# Editing a minibinder against an SRPBCC family protein

Target, an SRPBCC family protein or one domain of it: MPSIRTSIRIPAPPARVWQELADISTHVEWMADAVAIRFTTDQQEGVGTTFECDTKVGPLRLVDVMEVTSWEDERRMGVRHVGLVTGTGEFTLTPAGADGGLTDLTWTESLVFPWYLGGPLGARVATPVLRRIWEGNLRRFARRI

Starting minibinder: MTAEERAEELVRRVLREAGFSPSLSPAVLAFAAFKFHQAELHPDRGDDPKEALRELLPGDDAQIEALARAIREGQQIVVDDVRAQ

Co-folded model of the target and the binder:
């Protein structure tokens, strides 16, 4: 099963990067493929948080359904995809630079496409497009900090 | 055989047994399954899952129910395969 890994080095410490990343409600502002986010739990942070994301990739519109499965302040946020697309996603923050004043933000997604979206061939075709989109997302995120 | 191939074979077997056209386009089936599954996951959006199927795959209530069940079972095959890994 293919995974997509993208990363960017941000000129800010992990605490500052985390402050922006941890507010899931703002992800729609920098993720080009995210049209809207709606929480389905009262909580909006931490493990157990569940939300939907209206997603558009080219002509395809779908609703991605996610549950937060890991949450380590200033270090990682992981989700499970439980809708049409299943699998896992994770943001990881790693201190960088001589004094830890920079952050390497890594975004990994391991996705399983439904049978009617072409199975393994569909996943192969989508990977380079999604990687390019998510690289752009990370650049937009970095500009917010 | 991959889980996705087993799922598709299940759905196509139901199509044949239920009397749908044997020449049904793979693209039409995929789009109908997509619309059905999306409507089922998001009932608050107002779309009726079975009517989404009927718009693209006309059939009586029994045919549509059998197909809806097959689409769900096919997706479960994929989900179960992922969990076994």
């Amino acid at each position: 099963m293919p995974s997509i890994r993208t990363s960017i080095r941000i000129p800010a410490p992990p605490a500052r990067v985390w402050q922006e990343l941890a507010d899931i409600s703002t992800h729609v502002e920098w993720m080009a493929d995210a049209v809207a986010i709606r929480f389905t739990t009262d909580q909006q942070e931490g493990v157990g948080t569940t939300f939907e994301c209206d997603t558009k990739v080219g002509p395809l519109r779908l609703v991605d359904v996610m549950e937060v499965t890991s949450w380590e302040d200033e270090r990682r946020m992981g989700v499970r995809h439980v809708g049409l697309v299943t699998g896992t996603g994770e943001f990881t923050l790693t201190p960088a630079g001589a004094d830890g004043g920079l952050t390497d933000l890594t975004w990994t997604e391991s996705l399983v496409f439904p049978w009617y979206l072409g199975g393994p061939l569909g996943a192969r075709v989508a990977t380079p497009v999604l990687r390019r989109i998510w690289e752009g997302n990370l650049r937009r995120f970095a500009r917010r900090i | 055989m991959t889980a996705e191939e087993r799922a598709e074979e299940l759905v196509r077997r139901v199509l044949r047994e239920a009397g749908f056209s044997p020449s049904l386009s793979p693209a039409v089936l995929a789009f109908a399954a997509f619309k059905f599954h999306q409507a089922e996951l998001h009932p608050d959006r107002g779309d009726d899952p079975k009517e989404a199927l009927r718009e693209l795959l006309p059939g009586d209530d029994a045919q549509i129910e059998a197909l809806a069940r097959a689409i769900r079972e096919g997706q479960q095959i994929v989900v179960d395969d992922v969990r076994a890994q």

The site combines target strands bearing Leu60, Leu62 and several charged residues with loops bearing Leu84, Trp115 and Tyr116. The binder meets it mainly through helices 1, 2 and 4. All structures and outcomes here are predictions, with no measured affinities behind them.

Each mutant is compared with the reference, the best design so far. Edits come in pairs, so explanations are inferences. Residues belong to the binder unless identified as the target's.

## Leucine in place of Glu8, tyrosine in place of Gln75

What follows from greasier side chains in helices 1 and 4?

Result: The pair is expected to reduce affinity. In the reference, Glu8 rests on target Trp115 and Gln75 on target Pro114. The mutant cannot be placed reliably, so its contacts are unknown.

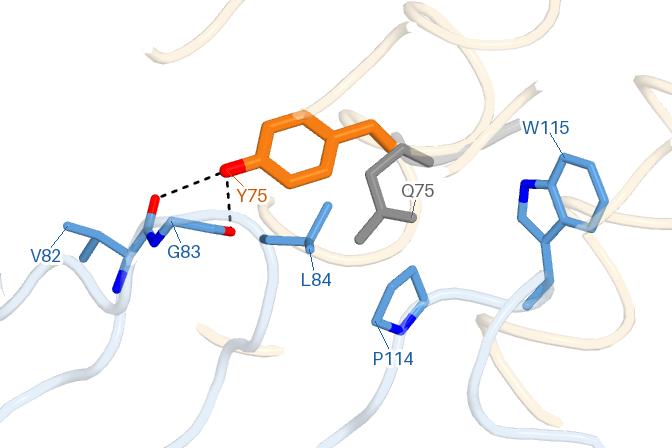
Tyrosine in place of Gln75 near target Leu84, Pro114 and Trp115, with the old side chain gray, the new one orange and target residues blue. The close-ups each come from a single predicted structure, whose polar contacts are dashed; a bond that most other predictions lack is treated as absent in the text.

## Leucine in place of Ala33, proline in place of Gly74

How does enlarging two small residues, in helices 2 and 4, affect binding?

Result: A predicted loss. Ala33 lies against target Trp115 and Tyr116, while Gly74 only grazes that tryptophan. No dependable binding mode emerges; leucine may crowd the rings, or proline may distort its helix.

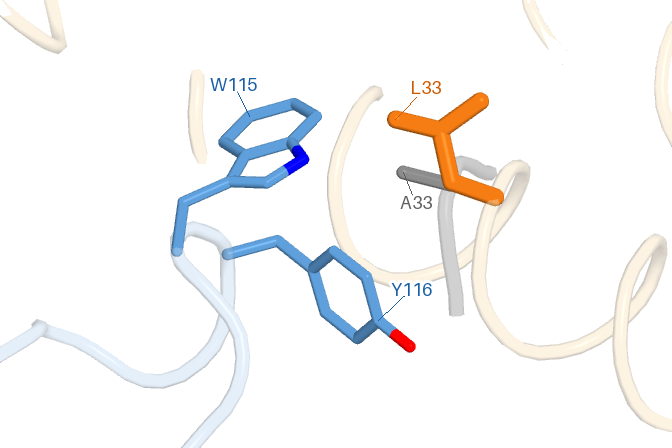
Leucine in place of Ala33, overlaid on the reference pose beside target Trp115 and Tyr116.

## Methionine in place of His37, valine in place of Gln75

What happens when polar residues in helices 2 and 4 turn nonpolar?

Result: Affinity is expected to fall. His37 touches target Leu84 and hydrogen-bonds to target Tyr116, and Gln75 meets target Pro114. Losing polar groups could matter, but the mutant's placement is too uncertain to tell.

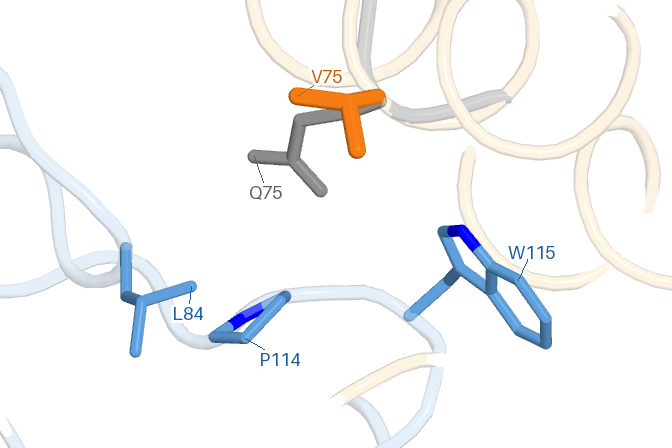
Valine in place of Gln75, overlaid on the reference pose near target Leu84, Pro114 and Trp115.

## Arginine in place of Glu8, serine in place of Ala30

What comes of reversing a charge in helix 1 and adding a hydroxyl in helix 2?

Result: A predicted gain, and this mutant becomes the reference. Arg8 retains packing against target Trp115 and adds a hydrogen bond to its backbone, plausibly because arginine is a long donor. Ser30 touches target Tyr116 less than alanine does, and Val78 gains contact with target Pro120.

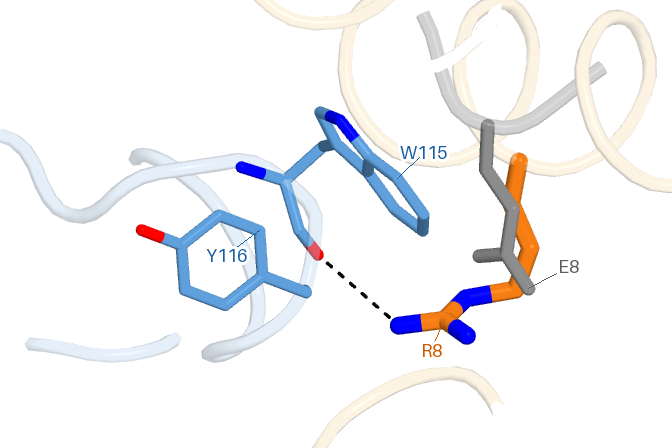
Arginine in place of Glu8 beside target Trp115 and Tyr116.

## Isoleucine in place of Arg8, glutamate in place of Asp80

How does a branched hydrocarbon in helix 1 fare alongside a longer acid in helix 4?

Result: These edits are expected to reduce affinity. Ile8 still lies against target Trp115, but its side chain cannot supply arginine's hydrogen bond. That seems the likelier cause, since neither acid at position 80 steadily touches the target.

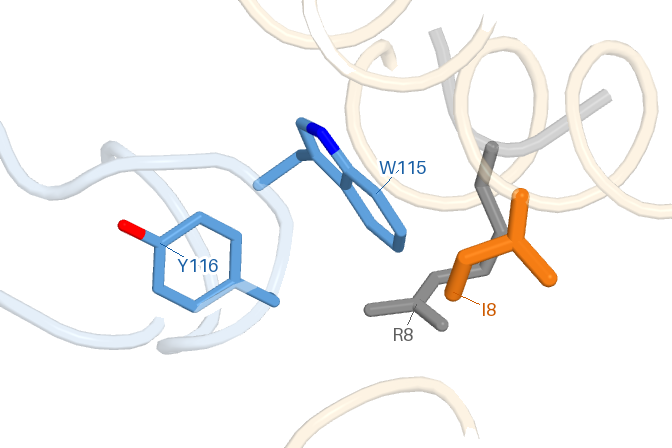
Isoleucine in place of Arg8 beside target Trp115 and Tyr116.

## Lysine in place of Ala33, threonine in place of Val82

What does added polarity in helices 2 and 4 do?

Result: The predicted loss is large. Ala33 nestles against target Trp115 and Tyr116, and binder Val82 meets target Val112. The mutant has no reliable fit. As with leucine earlier, position 33 may lack room for a bigger side chain.

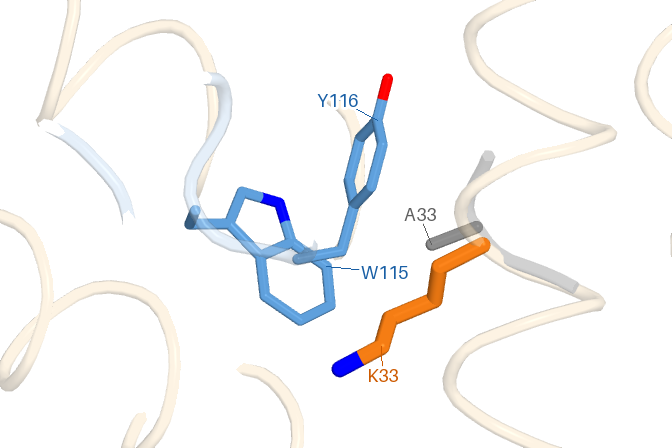
Lysine in place of Ala33, overlaid on the reference pose beside target Trp115 and Tyr116.

## Phenylalanine in place of Gln75, tryptophan in place of Val78

What if helix 4 carries two aromatic rings?

Result: Affinity is expected to drop sharply. Gln75 hydrogen-bonds to the backbone of target Trp115, while Val78 contacts target Trp115 and Pro120. Phenylalanine cannot make that bond and both rings may crowd the loop, though their placement is unresolved.

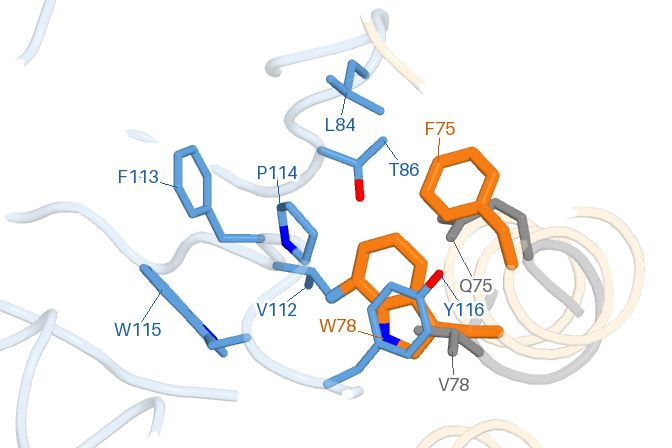
Phenylalanine in place of Gln75 and tryptophan in place of Val78 near target Leu84, Pro114 and Trp115.

## Valine in place of Arg45, isoleucine in place of Gly74

How do branched side chains in a loop and helix 4 fare?

Result: A large predicted loss. Arg45 forms a salt bridge with target Asp54, despite sitting near the like charge of target Arg38. Valine cannot pair with an acid, and isoleucine adds bulk where Gly74 skims target Trp115. Without a trustworthy pose, either could be responsible.

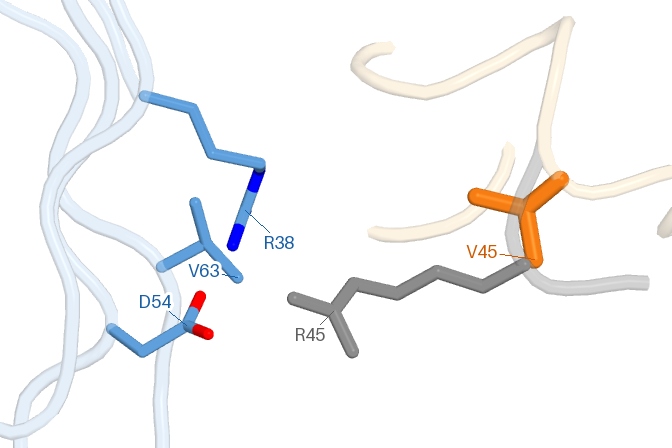
Valine in place of Arg45 near target Arg38, Asp54 and Val63.

## Alanine in place of Phe34, tryptophan in place of Gln75

What if helix 2 gives up a ring and helix 4 acquires one?

Result: This is expected to reduce affinity greatly. Phe34 covers target Leu84 and Tyr116, and Gln75 bonds to the backbone of target Trp115. The mutant's position is uncertain, but alanine probably leaves hydrophobic surface uncovered, and tryptophan may be too bulky.

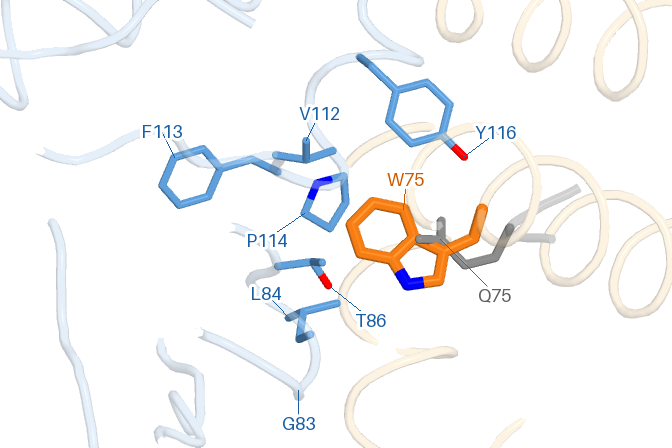
Tryptophan in place of Gln75 near target Leu84, Pro114 and Tyr116.

## Glutamate in place of Arg13, valine in place of His37

What follows a charge reversal in helix 1 and a smaller residue in helix 2?

Result: A large predicted gain, and both edits are carried forward. Val37 keeps histidine's packing against target Leu84 and Tyr116 without its hydrogen bond; position 13 has no lasting contact either way. The binder shifts: Glu4 reaches target Val112 and bonds to the backbone of target Trp115, Phe34 reaches target Leu117, and Ala7 loosens from target Trp115. Compact valine may permit this reseating.

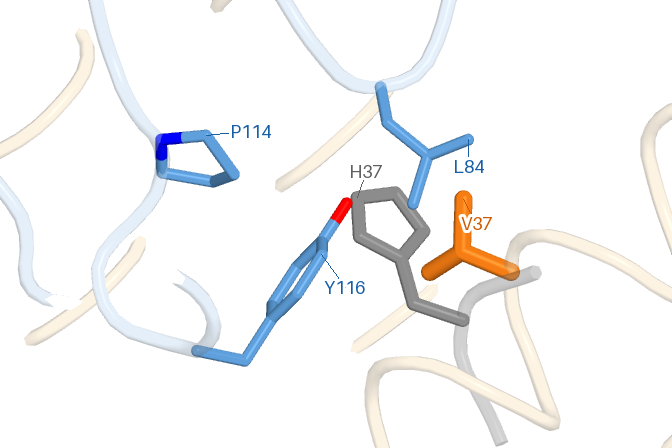
Valine in place of His37 near target Leu84, Pro114 and Tyr116.

## Tyrosine in place of Arg12, glutamine in place of Leu41

What do a ring in helix 1 and an amide in helix 2 bring?

Result: Predicted affinity is about the same, so the reference stays. Leu41 touches target Gly83 and Leu84, whereas Gln41 keeps only the glycine. Neither residue at position 12 steadily engages the target.

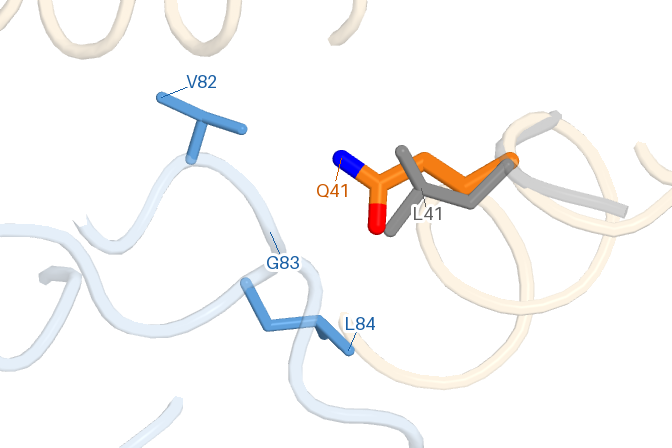
Glutamine in place of Leu41 near target Val82, Gly83 and Leu84.

## Arginine in place of Lys35, glutamine in place of Leu41

How does that glutamine fare with a different partner edit, in helix 2?

Result: Essentially no predicted change, and neither edit is kept. Gln41 again holds target Gly83 while releasing target Leu84. Position 35 stays positive and without a stable target contact.

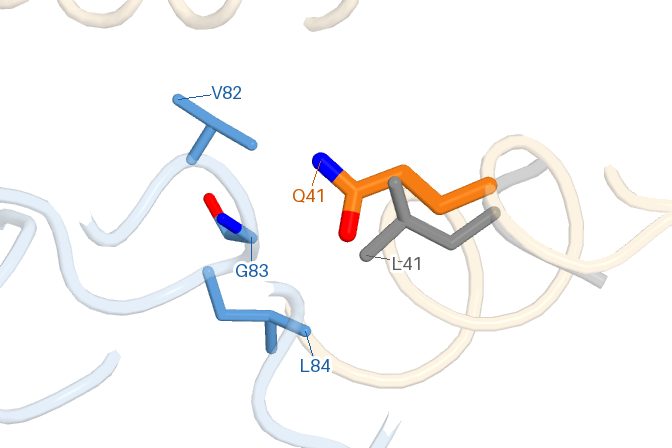
Glutamine in place of Leu41 beside target Gly83 and Leu84.

## Isoleucine in place of Val37, valine in place of Ile71

What happens with one carbon more in helix 2 and one fewer in helix 4?

Result: The pair is expected to reduce affinity markedly. Ile37 still meets target Leu84 and Tyr116, while Val71 loses a faint touch on target Trp115. Despite new contacts elsewhere, that tryptophan also loses its bond from Glu4 and packing from Leu29 and Ala33. Small size changes may thus unsettle the grip on it.

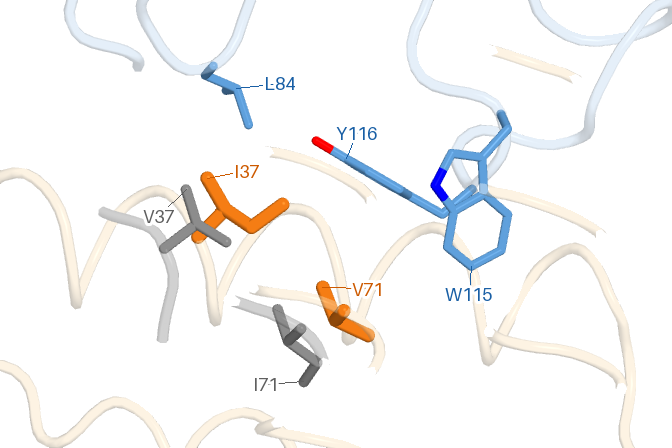
Isoleucine in place of Val37 and valine in place of Ile71 near target Leu84, Trp115 and Tyr116.

## Leucine in place of Glu4, glutamate in place of Ser30

What if an acid leaves helix 1 and another appears in helix 2?

Result: A steep predicted loss. Leu4 touches target Val112 and Pro114 but lacks glutamate's bond to the backbone of target Trp115. Glu30 contacts that tryptophan as well as serine's partner, target Tyr116, possibly burying a charge at a cost.

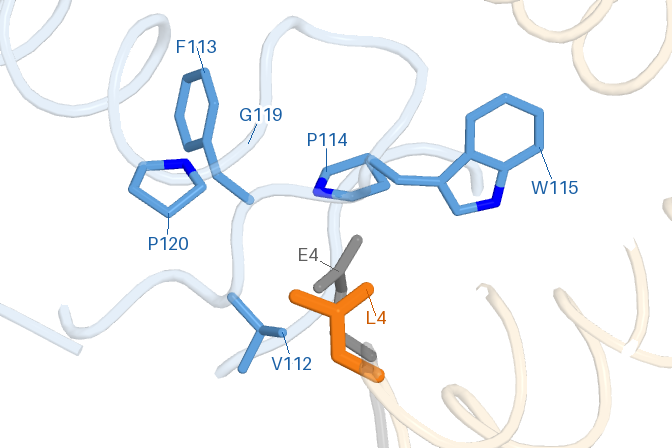
Leucine in place of Glu4 near target Val112, Pro114 and Trp115.

## Tryptophan in place of Glu4, methionine in place of Ala7

How does extra hydrophobic bulk on helix 1 fare?

Result: Much weaker binding is predicted. Trp4 spreads over the target loop, bonding to the backbone of target Phe113 instead of Trp115. Met7 packs against target Trp115 and Tyr116, where alanine hardly reaches. Binder Val82 loses its backbone bond to target Arg80, so added packing here may disturb the fit elsewhere.

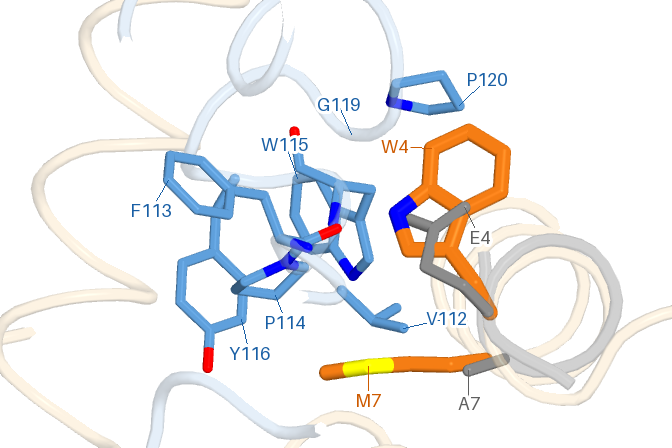
Tryptophan in place of Glu4 and methionine in place of Ala7 near target Phe113, Trp115 and Tyr116.

## Methionine in place of Phe34, leucine in place of Val82

What comes of exchanging hydrophobic residues in helices 2 and 4?

Result: Expected affinity falls substantially. Phe34 spans target Leu60, Leu62, Leu84, Tyr116 and Leu117; methionine retains only target Leu84 and Leu117. Leu82 keeps valine's packing but loses the backbone bond to target Arg80. Both the broad ring and that bond may matter.

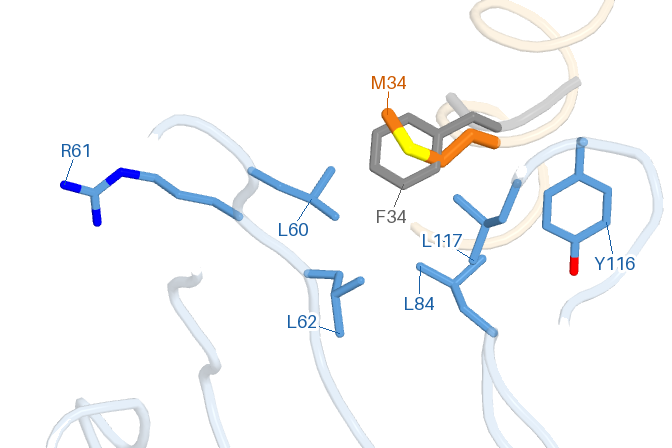
Methionine in place of Phe34 near target Leu60, Leu62, Leu84 and Leu117.

## Aspartate in place of Glu40, glutamine in place of Leu41

What happens when the helix 2 glutamine has a shorter acid beside it?

Result: This pair is expected to enhance affinity and becomes the reference. Gln41 trades contact with target Leu84 for a hydrogen bond to the backbone of target Gly83. Target Glu52 gains a hydrogen bond from His42 and a salt bridge from Arg45. Position 40 makes no steady contact, yet glutamine's earlier pairings are neutral, so the benefit may depend on the combination.

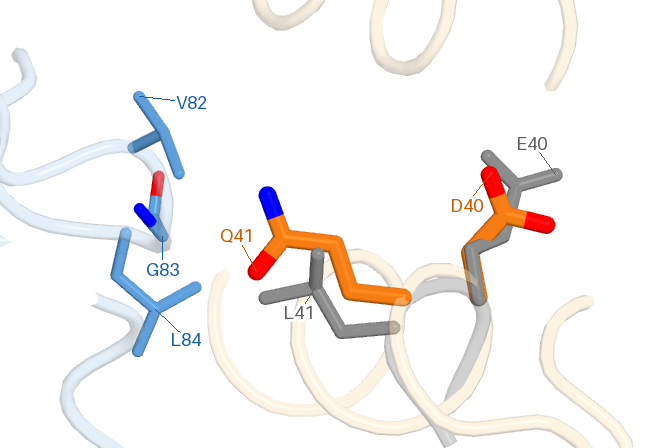
Aspartate in place of Glu40 and glutamine in place of Leu41, with target Val82, Gly83 and Leu84.

## Glutamine in place of Phe34, serine in place of Val79

How do polar replacements in helices 2 and 4 fare?

Result: A heavy predicted loss. Phe34 covers the target's leucine cluster and Val79 rests on target Val82. The mutant finds no convincing placement, and polar groups probably suit these greasy surfaces poorly.

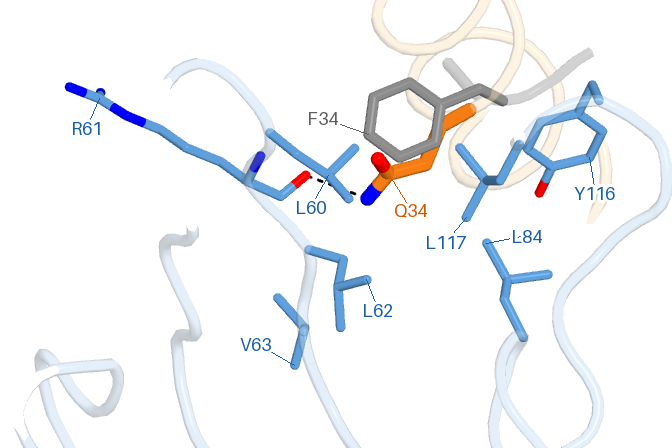
Glutamine in place of Phe34 near target Leu60, Leu62, Leu84 and Leu117.

## What this target wants from a binder

The best design carries Arg8, Glu13, Ser30, Val37, Asp40 and Gln41, for a large predicted gain over the start.

Its sequence: MTAEERARELVREVLREAGFSPSLSPAVLSFAAFKFVQADQHPDRGDDPKEALRELLPGDDAQIEALARAIREGQQIVVDDVRAQ

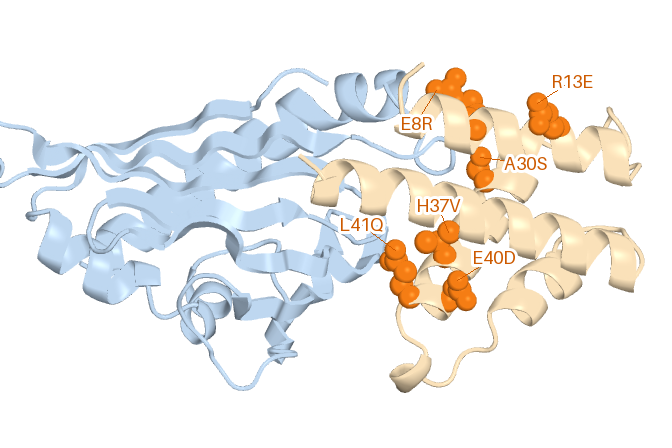
The final complex, with the target pale blue, the binder pale orange and side chains that differ from the start as orange spheres.

The predictions favor enclosing target Trp115 with Arg8, Val11, Leu29 and Ala33, while Glu4 bonds to its backbone. Beside target Tyr116 they favor small residues at positions 30 and 33 and compact valine at 37, with the broad ring of Phe34 covering the target's leucines.

Polar contacts complete the modelled interface. Gln41 and Gln75 bond to the target backbone around Gly83, and the backbone of binder Val82 bonds to target Arg80. Salt bridges join Arg45 to target Glu52 and Asp54, Asp44 to target Arg38, and Arg83 to target Glu67.

Although no edit is tested alone, the predictions argue against enlarging Ala33, removing the ring at 34, putting an acid at 30, or replacing Glu4, Arg8, Arg45 or Gln75 with hydrophobic side chains.